# Mutations at a nanobody interface with NSD3

This site on the histone-lysine N-methyltransferase NSD3 poses a problem of mixed chemistry. Short strands expose valine, proline and leucine, while the surrounding loops present glutamates, lysines and open backbone. A binder must cover the nonpolar surface without burying the neighbouring charges unpaired.

Target sequence: SNARKIKTEPKQMHEDYCFQCGDGGELVMCDKKDCPKAYHLLCLNLTQPPYGKWECPWHQCDECSSAAVSFCEFCPHSFCKDHEKGALVPSALEGRLCCSEHDPMAP

Starting nanobody: EVQLVESGGGQVETGGSLRLSCQASGSDFDYYWVAWFRQRPGKEREFVATISPDGDTTTYGSSVKGRFTISRDNAKSTVYLQMNSLKPEDTAVYYCYAGWRRSPSWGQGTQVTVSS

Structure prediction before any mutation:
Amino acid sequence: SNARKIKTEPKQMHEDYCFQCGDGGELVMCDKKDCPKAYHLLCLNLTQPPYGKWECPWHQCDECSSAAVSFCEFCPHSFCKDHEKGALVPSALEGRLCCSEHDPMAP
Amino acid sequence: EVQLVESGGGQVETGGSLRLSCQASGSDFDYYWVAWFRQRPGKEREFVATISPDGDTTTYGSSVKGRFTISRDNAKSTVYLQMNSLKPEDTAVYYCYAGWRRSPSWGQGTQVTVSS
């Protein structure tokens, strides 16, 4: 029918723990499409929730302001095309990529 | 995007040796750590070994350390797994893996069968 479509975006499922520290509590949620990550304000060094739509640090390279293309699966570290060389190691957990903050045998 | 093709599997007796190869196609092969995983019958896929982009750093799973050696030849876009002193427990499909961004590349696997 030509009835008015229900305005829907799929509700993003967000994790119930902070991606920075692993603990639960009050979390702000990343608004990037399909990103499930959530964070404590203090772990972001913020005192107030971000205004409007907000994308978390995982989407920006650790080394520069460029968009990240390679992502640690265990913390918010991430890398752009120019900085990804050698940065991520396949871990024993089904090859999930980890940065240098993690032991690849026990991420 | 990189594509990975494993080869060198086969049947071998206990105590024997095999060398697996992982041939990559695509750009930037020398940017990435490359790993071997294996899946034994009825088990989850498990880590075997990994090697740094320059080939200087390697890590091995405890069940294979001392018997297996990972190496790479970046001029040929190839990673090798030398498997010595093979045991029936090493029977598995062996997979090559490169951690490509959000689109990881797994090979199709090569079967290794170690007979008693």

Every structure and every effect on binding described here comes from computation, not from measurement. Residues are numbered sequentially along each chain, without an antibody scheme, and belong to the nanobody unless assigned to the target.

Initially, Trp33 in CDR1, the first binding loop, lies on target Gly86, Leu88 and Val89. Pro53 in CDR2 also meets target Gly86, Arg101 in CDR3 pairs with target Glu84, and framework residues Phe37 and Phe47 extend the contact. Each round mutates the baseline, meaning the best design so far.

## Round 1: Tyr33 and Thr100

The first variant has tyrosine in place of Trp33 and threonine in place of Trp100. Besides its packing, Trp33 hydrogen-bonds to the backbone of target Gly86; Trp100 has no stable contact. The variant is predicted to bind far more weakly and cannot be placed reliably on the target. Losing the broad indole at position 33 is the likelier cause, though neither mutation is isolated.

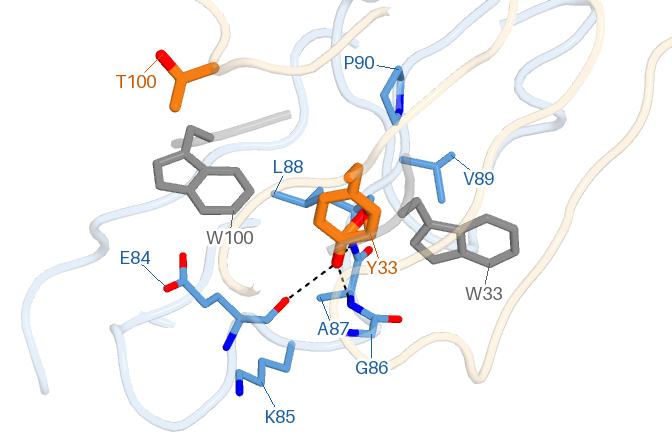
Tyrosine in place of Trp33 and threonine in place of Trp100, with old side chains gray, new ones orange and target Glu84 to Pro90 blue. Only one of the repeated predictions is pictured each time, with dashes for its possible hydrogen bonds; the text goes by what most predictions agree on, which may be fewer bonds.

## Round 2: Asn31 and Tyr33

Asparagine in place of Tyr31 accompanies tyrosine in place of Trp33. Tyr31 rests against target Lys85 and shares a backbone hydrogen bond with target Gly86. Predicted binding is again much weaker, with no dependable pose. Suspicion falls on Tyr33, the mutation common to both rounds.

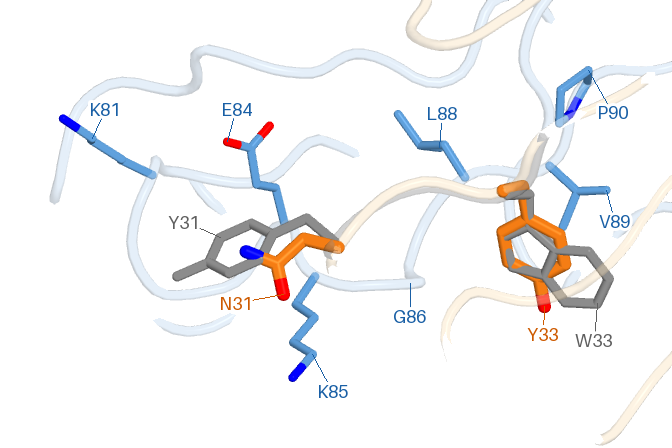
Tyr33 and Asn31, overlaid on the earlier pose, with target Lys85, Gly86 and Val89.

## Round 3: Ala99 and Gln102

CDR3 receives alanine in place of Gly99, which grazes target Pro90 and Leu97, and glutamine in place of Arg102, which grazes target Val69. This design is predicted to bind more tightly and becomes the baseline. Ala99 packs against target Leu97 and Gln102 brushes target Phe71, while Tyr32 stops packing against target Glu84. The added methyl group may fill a small gap and stiffen the loop, although the glutamine could also contribute.

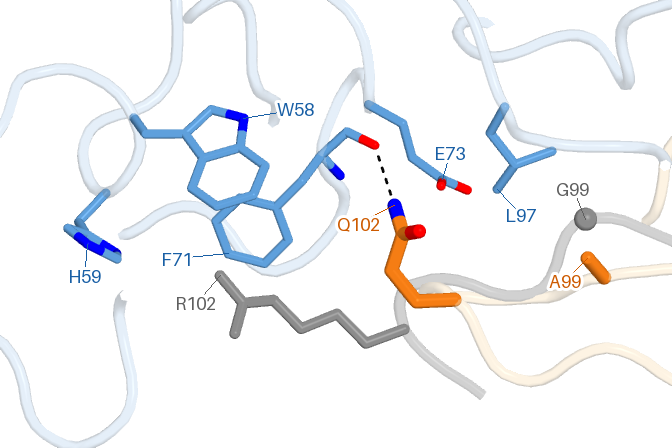
Gln102 and Ala99 with target Phe71, Glu73 and Leu97.

## Round 4: Tyr33 and Arg102

Tyrosine in place of Trp33 is paired with arginine in place of Gln102. The tryptophan now covers target Gly86, Val89 and Pro90, whereas the glutamine only skims target Phe71. The pair is predicted to bind far more weakly, and no convincing pose emerges. Since the starting design docks with Arg102, Tyr33 is the more plausible cause.

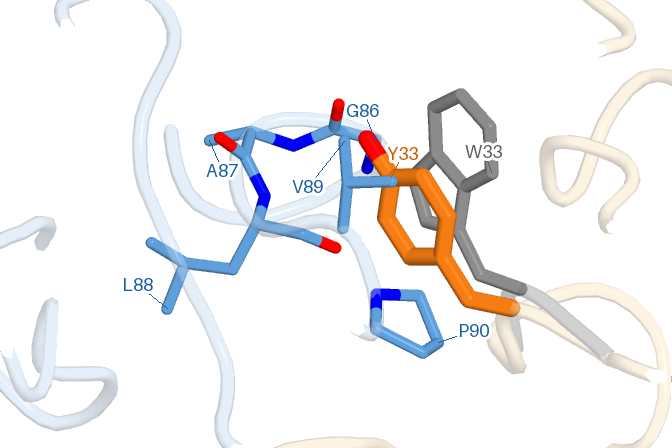
Tyr33, overlaid on the earlier pose, with target Gly86 to Pro90.

## Round 5: Asn31, Phe32 and Arg102

This round puts asparagine in place of Tyr31, phenylalanine in place of Tyr32 and arginine in place of Gln102. Neither tyrosine has a persistent contact in this baseline, and Gln102 just reaches target Phe71. Much weaker binding is predicted, without a settled pose. So few original contacts do not explain the loss.

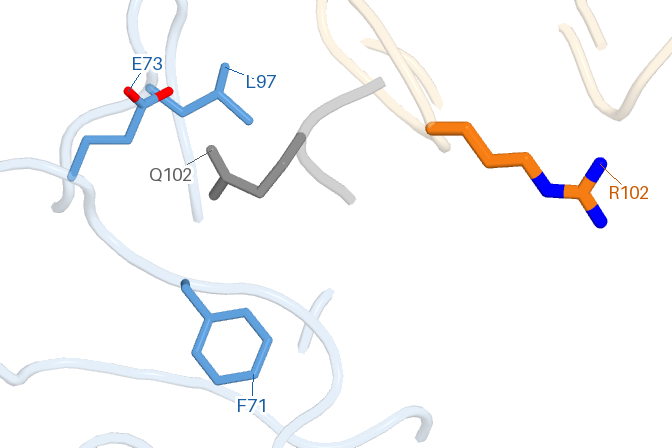
Arg102, overlaid on the earlier pose, with target Phe71, Glu73 and Leu97.

## Round 6: Ser50 and Val53

CDR2 takes serine in place of Thr50, which lightly touches target Val89 and Pro90, and valine in place of Pro53, which sits against target Gly86. The result is predicted to bind far more weakly, and its placement is uncertain. Proline restricts the backbone, so removing it may cost loop shape as well as a contact.

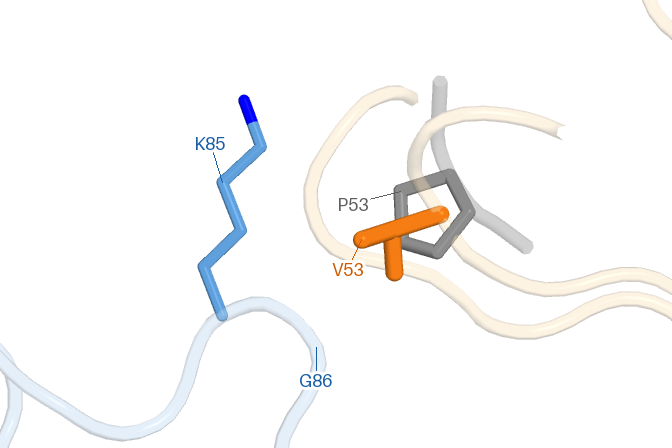
Valine in place of Pro53, with target Lys85 and Gly86.

## Round 7: Leu50, Phe100 and Leu101

The mutations are leucine in place of Thr50, phenylalanine in place of Trp100 and leucine in place of Arg101. Only Arg101 is closely engaged, lying against target Val69 and forming a salt bridge with target Glu84. Predicted binding weakens sharply, leaving no reliable pose. Leucine cannot replace the charge pair, which may account for part of the loss.

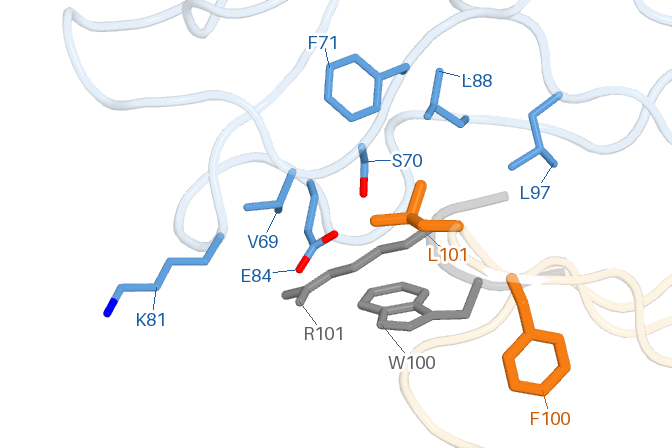
Leu101 and Phe100, overlaid on the earlier pose, with target Val69, Glu84 and Leu97.

## Round 8: Tyr33 and Ile35

Tyrosine in place of Trp33 comes with isoleucine in place of Ala35. Both original residues contact target Pro90. The variant is predicted to bind much more weakly and finds no definite orientation. Branched isoleucine may crowd a space suited to alanine, compounding the loss of the indole.

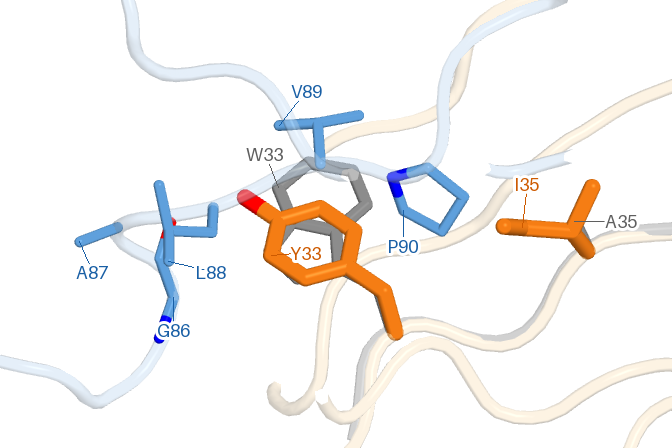
Tyr33 and Ile35, overlaid on the earlier pose, with target Gly86 to Pro90.

## Round 9: Phe100 and Asp101

Here phenylalanine stands in place of the unengaged Trp100, and aspartate in place of Arg101, the partner of target Glu84. The design is predicted to bind more weakly. Phe100 makes no lasting contact either, while Asp101 brings a negative charge close to that glutamate. Exchanging attraction for repulsion is the probable reason.

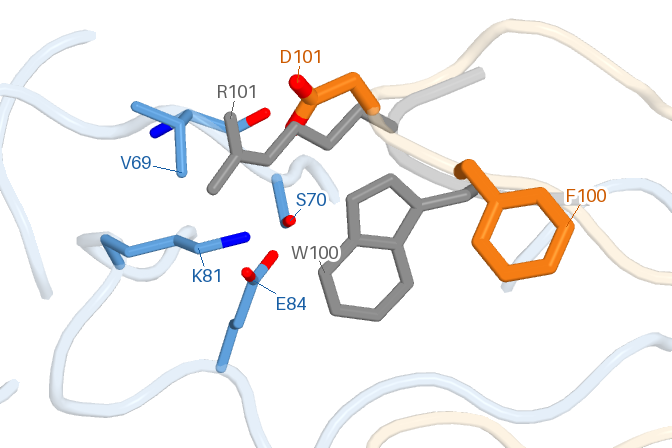
Asp101 and Phe100 with target Val69, Lys81 and Glu84.

## Round 10: Arg50, Phe99 and Gln101

This variant carries arginine in place of Thr50, phenylalanine in place of Ala99 and glutamine in place of Arg101. The old residues respectively skim target Val89 and Pro90, meet target Leu97 and pair with target Glu84. Far weaker binding is predicted, with no trustworthy pose. Crowding by two bulky side chains and removal of the charge at 101 could both matter.

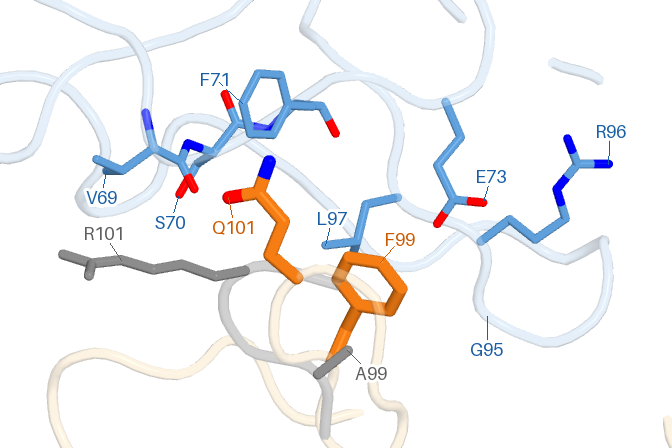
Gln101 and Phe99, overlaid on the earlier pose, with target Val69, Glu73 and Leu97.

## Round 11: Ile33, Tyr101 and Val102

Isoleucine in place of Trp33 joins tyrosine in place of Arg101 and valine in place of Gln102. Trp33 and Arg101 bond to target Gly86 and Glu84 respectively, while Gln102 is peripheral. The combination is predicted to bind far more weakly, and its pose is unresolved. The new side chains can reproduce neither the indole hydrogen bond nor the salt bridge, a plausible double penalty.

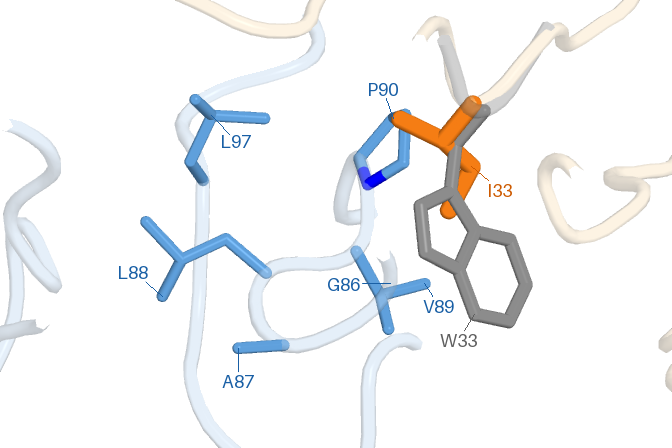
Ile33, overlaid on the earlier pose, with target Gly86 to Pro90 and Leu97.

## Round 12: Tyr33 and Asn99

Tyrosine in place of Trp33, the partner of target Gly86, is combined with asparagine in place of Ala99, which contacts target Leu97. This variant is predicted to bind more weakly. Tyr33 lies along target Leu88 to Pro90 and hydrogen-bonds to the backbone of target Leu88, while both it and Pro53 lose target Gly86. Asn99 still meets target Leu97. The shifted hydrogen bond, or a polar amide against leucine, may be responsible.

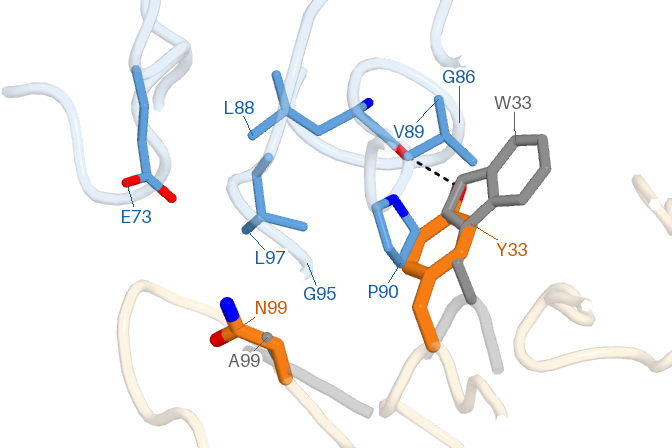
Tyr33 and Asn99 with target Gly86, Leu88, Pro90 and Leu97.

## Round 13: Asn31, Phe32 and Arg97

Asparagine in place of Tyr31 and phenylalanine in place of Tyr32, both at unengaged positions, now accompany arginine in place of Tyr97. Tyr97 contacts target Pro90 and Gly95, hydrogen-bonding to the latter's backbone. Tighter binding is predicted, and all three mutations enter the baseline.

Asn31 takes up the contacts with target Lys85 and Gly86 that Tyr31 has in the starting design. Phe32 leans on target Glu84, Arg97 on target Gly95, and Ala99 moves from target Leu97 to target Leu88 and Val89. Trp106 replaces Phe37 against target Glu94, and Trp33 loses target Pro90. The interface appears to reseat as a whole, and the contrast with round 5 suggests that the CDR1 pair depends on its CDR3 context.

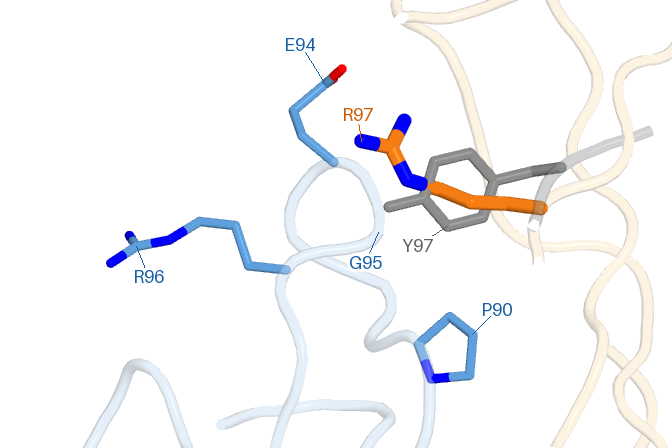
Arginine in place of Tyr97, with target Pro90, Glu94 and Gly95.

## Round 14: His53, Trp98 and Ser101

The next variant has histidine in place of Pro53, tryptophan in place of Ala98 and serine in place of Arg101. Pro53 meets target Gly86, Ala98 grazes target Pro90 and Leu97, and Arg101 bridges to target Glu84. It is predicted to bind far more weakly, with no secure placement. Added bulk, altered loop shape and the missing charge are all candidate causes.

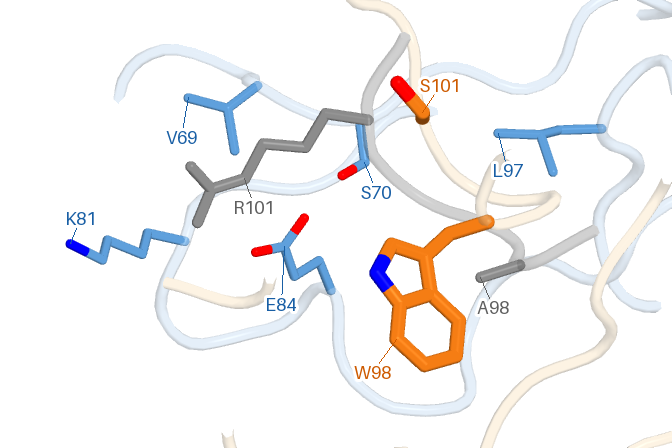
Ser101 and Trp98 with target Val69, Glu84 and Leu97.

## Round 15: Asn28, Tyr32 and Arg103

This round introduces asparagine in place of Asp28, tyrosine in place of Phe32 and arginine in place of Ser103. Asp28 has no regular partner, Phe32 contacts target Glu84, and Ser103 brushes target Leu97. Predicted binding is much weaker and the pose indeterminate. A long cation may fit poorly at 103, but the contacts give no clear explanation.

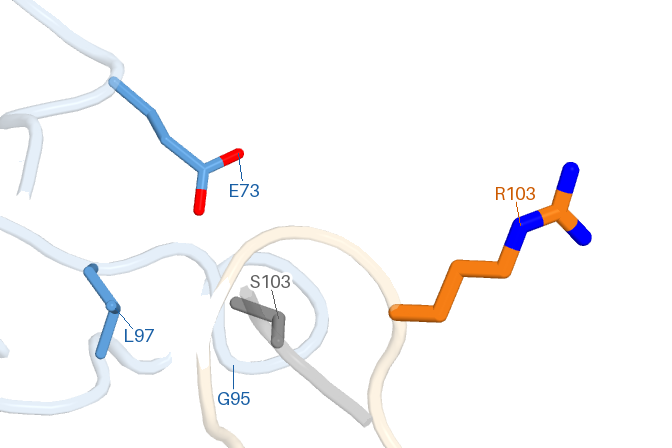
Arginine in place of Ser103, with target Glu73, Gly95 and Leu97.

## Round 16: Met32, Gln97 and Thr103

Methionine in place of Phe32 is tried with glutamine in place of Arg97 and threonine in place of Ser103. The originals touch target Glu84, Gly95 and, faintly, Leu97. The variant is predicted to bind far more weakly and lacks a credible pose. Changing two residues from round 13 may undo that round's fit.

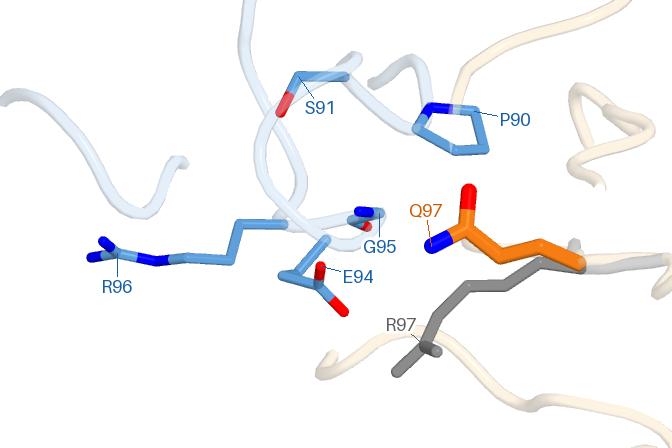
Gln97, overlaid on the earlier pose, with target Pro90, Glu94 and Gly95.

## Round 17: Tyr32, Met50 and Lys103

The mutations are tyrosine in place of Phe32, methionine in place of Thr50 and lysine in place of Ser103. Phe32 rests on target Glu84; the others graze target Pro90 and Leu97 respectively. Much weaker binding is predicted, even though Tyr32 hydrogen-bonds to target Glu84 and Met50 reaches target Val89 and Pro104. Trp33 regains target Pro90 but loses its hydrogen bond to target Gly86, and Ala99 leaves target Leu88. The new contacts may come at the expense of more valuable ones.

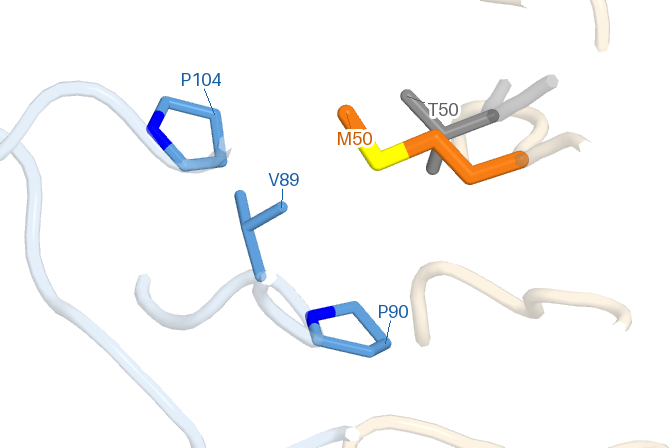
Methionine in place of Thr50, with target Val89, Pro90 and Pro104.

## Round 18: Thr100 and Arg102

CDR3 takes threonine in place of Trp100, which skims target Leu97, and arginine in place of Gln102, now without a stable contact. Predicted binding is essentially unchanged, and the baseline stays. Thr100 also skims that leucine. Arg102 forms a salt bridge with target Glu84, near the like charge of target Lys81, which pairs with Asp28. Meanwhile Arg101 loses its own bridge and its contact with target Val69, and Arg97 leaves target Gly95. Gains and losses appear to cancel.

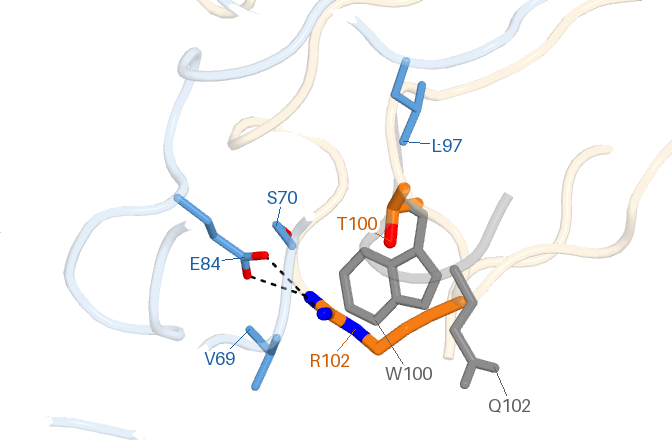
Arg102 and Thr100 with target Val69, Glu84 and Leu97, the old binder overlaid on the new pose.

## Round 19: Ile59, Thr100 and Arg102

Isoleucine in place of Thr59, a CDR2 residue with no consistent contact in this baseline, joins threonine in place of Trp100 and arginine in place of Gln102. The design is predicted to bind more tightly and becomes the baseline. Ile59 packs against target Met105, and Arg102 again pairs with target Glu84, adding a hydrogen bond to the backbone of target Val69. Only Ile59 separates this variant from round 18, so it earns the credit in this background, probably because its hydrocarbon side chain suits methionine better than threonine does.

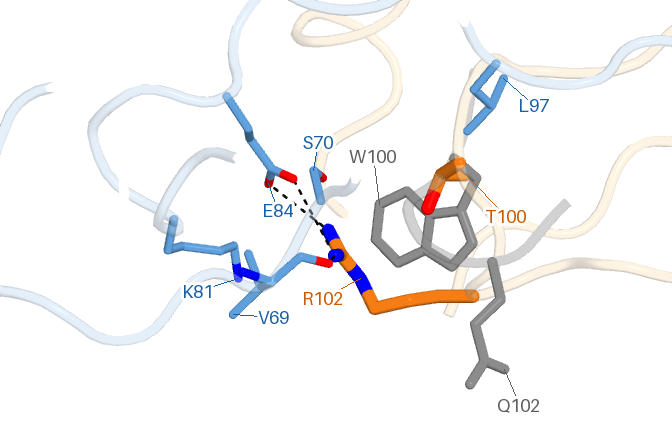
Arg102 and Thr100 with target Val69, Lys81, Glu84 and Leu97.

## The resulting design

The best design is that of round 19, which is predicted to bind far more tightly than the start. It carries Asn31, Phe32, Ile59, Arg97, Ala99 and Thr100, with position 102 back to its original arginine.

Final sequence: EVQLVESGGGQVETGGSLRLSCQASGSDFDNFWVAWFRQRPGKEREFVATISPDGDTTIYGSSVKGRFTISRDNAKSTVYLQMNSLKPEDTAVYYCRAATRRSPSWGQGTQVTVSS

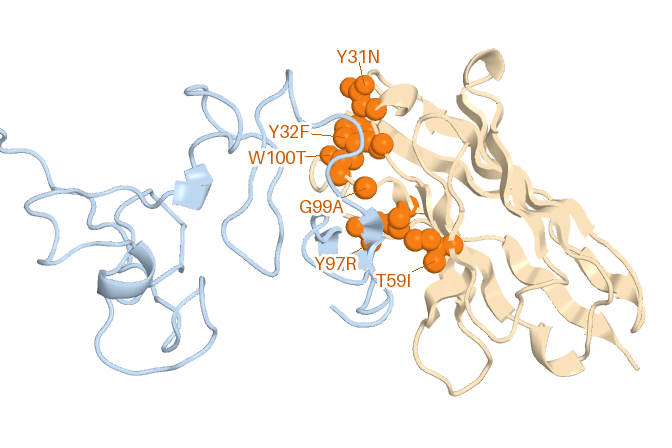
The final complex, with NSD3 pale blue, the nanobody pale orange and side chains that differ from the start as orange spheres.

## What this site asks of a binder

The predictions favor a nonpolar centre built around Trp33, which in the confidently modelled final interface covers target Val89 and Pro90 and hydrogen-bonds to target Gly86. Every variant replacing it fares worse, although none changes it alone. Small side chains at 35 and 99 fit against the same strand, while Asn31, Phe32 and Pro53 line the target loop from Glu84 to Gly86. Hydrophobic Phe47 and Ile59 cover target Met105.

At the rim, the predictions favor complementary charges: Arg101 ends up paired with target Glu73, Arg102 with target Glu84, and Asp28 with target Lys81. Position 100 needs no aromatic ring. With the caution that mutations come in groups, the predictions argue against acidic or neutral residues at 101, replacement of Thr50 or Pro53, and side chains larger than alanine at 35, 98 and 99 or than serine at 103.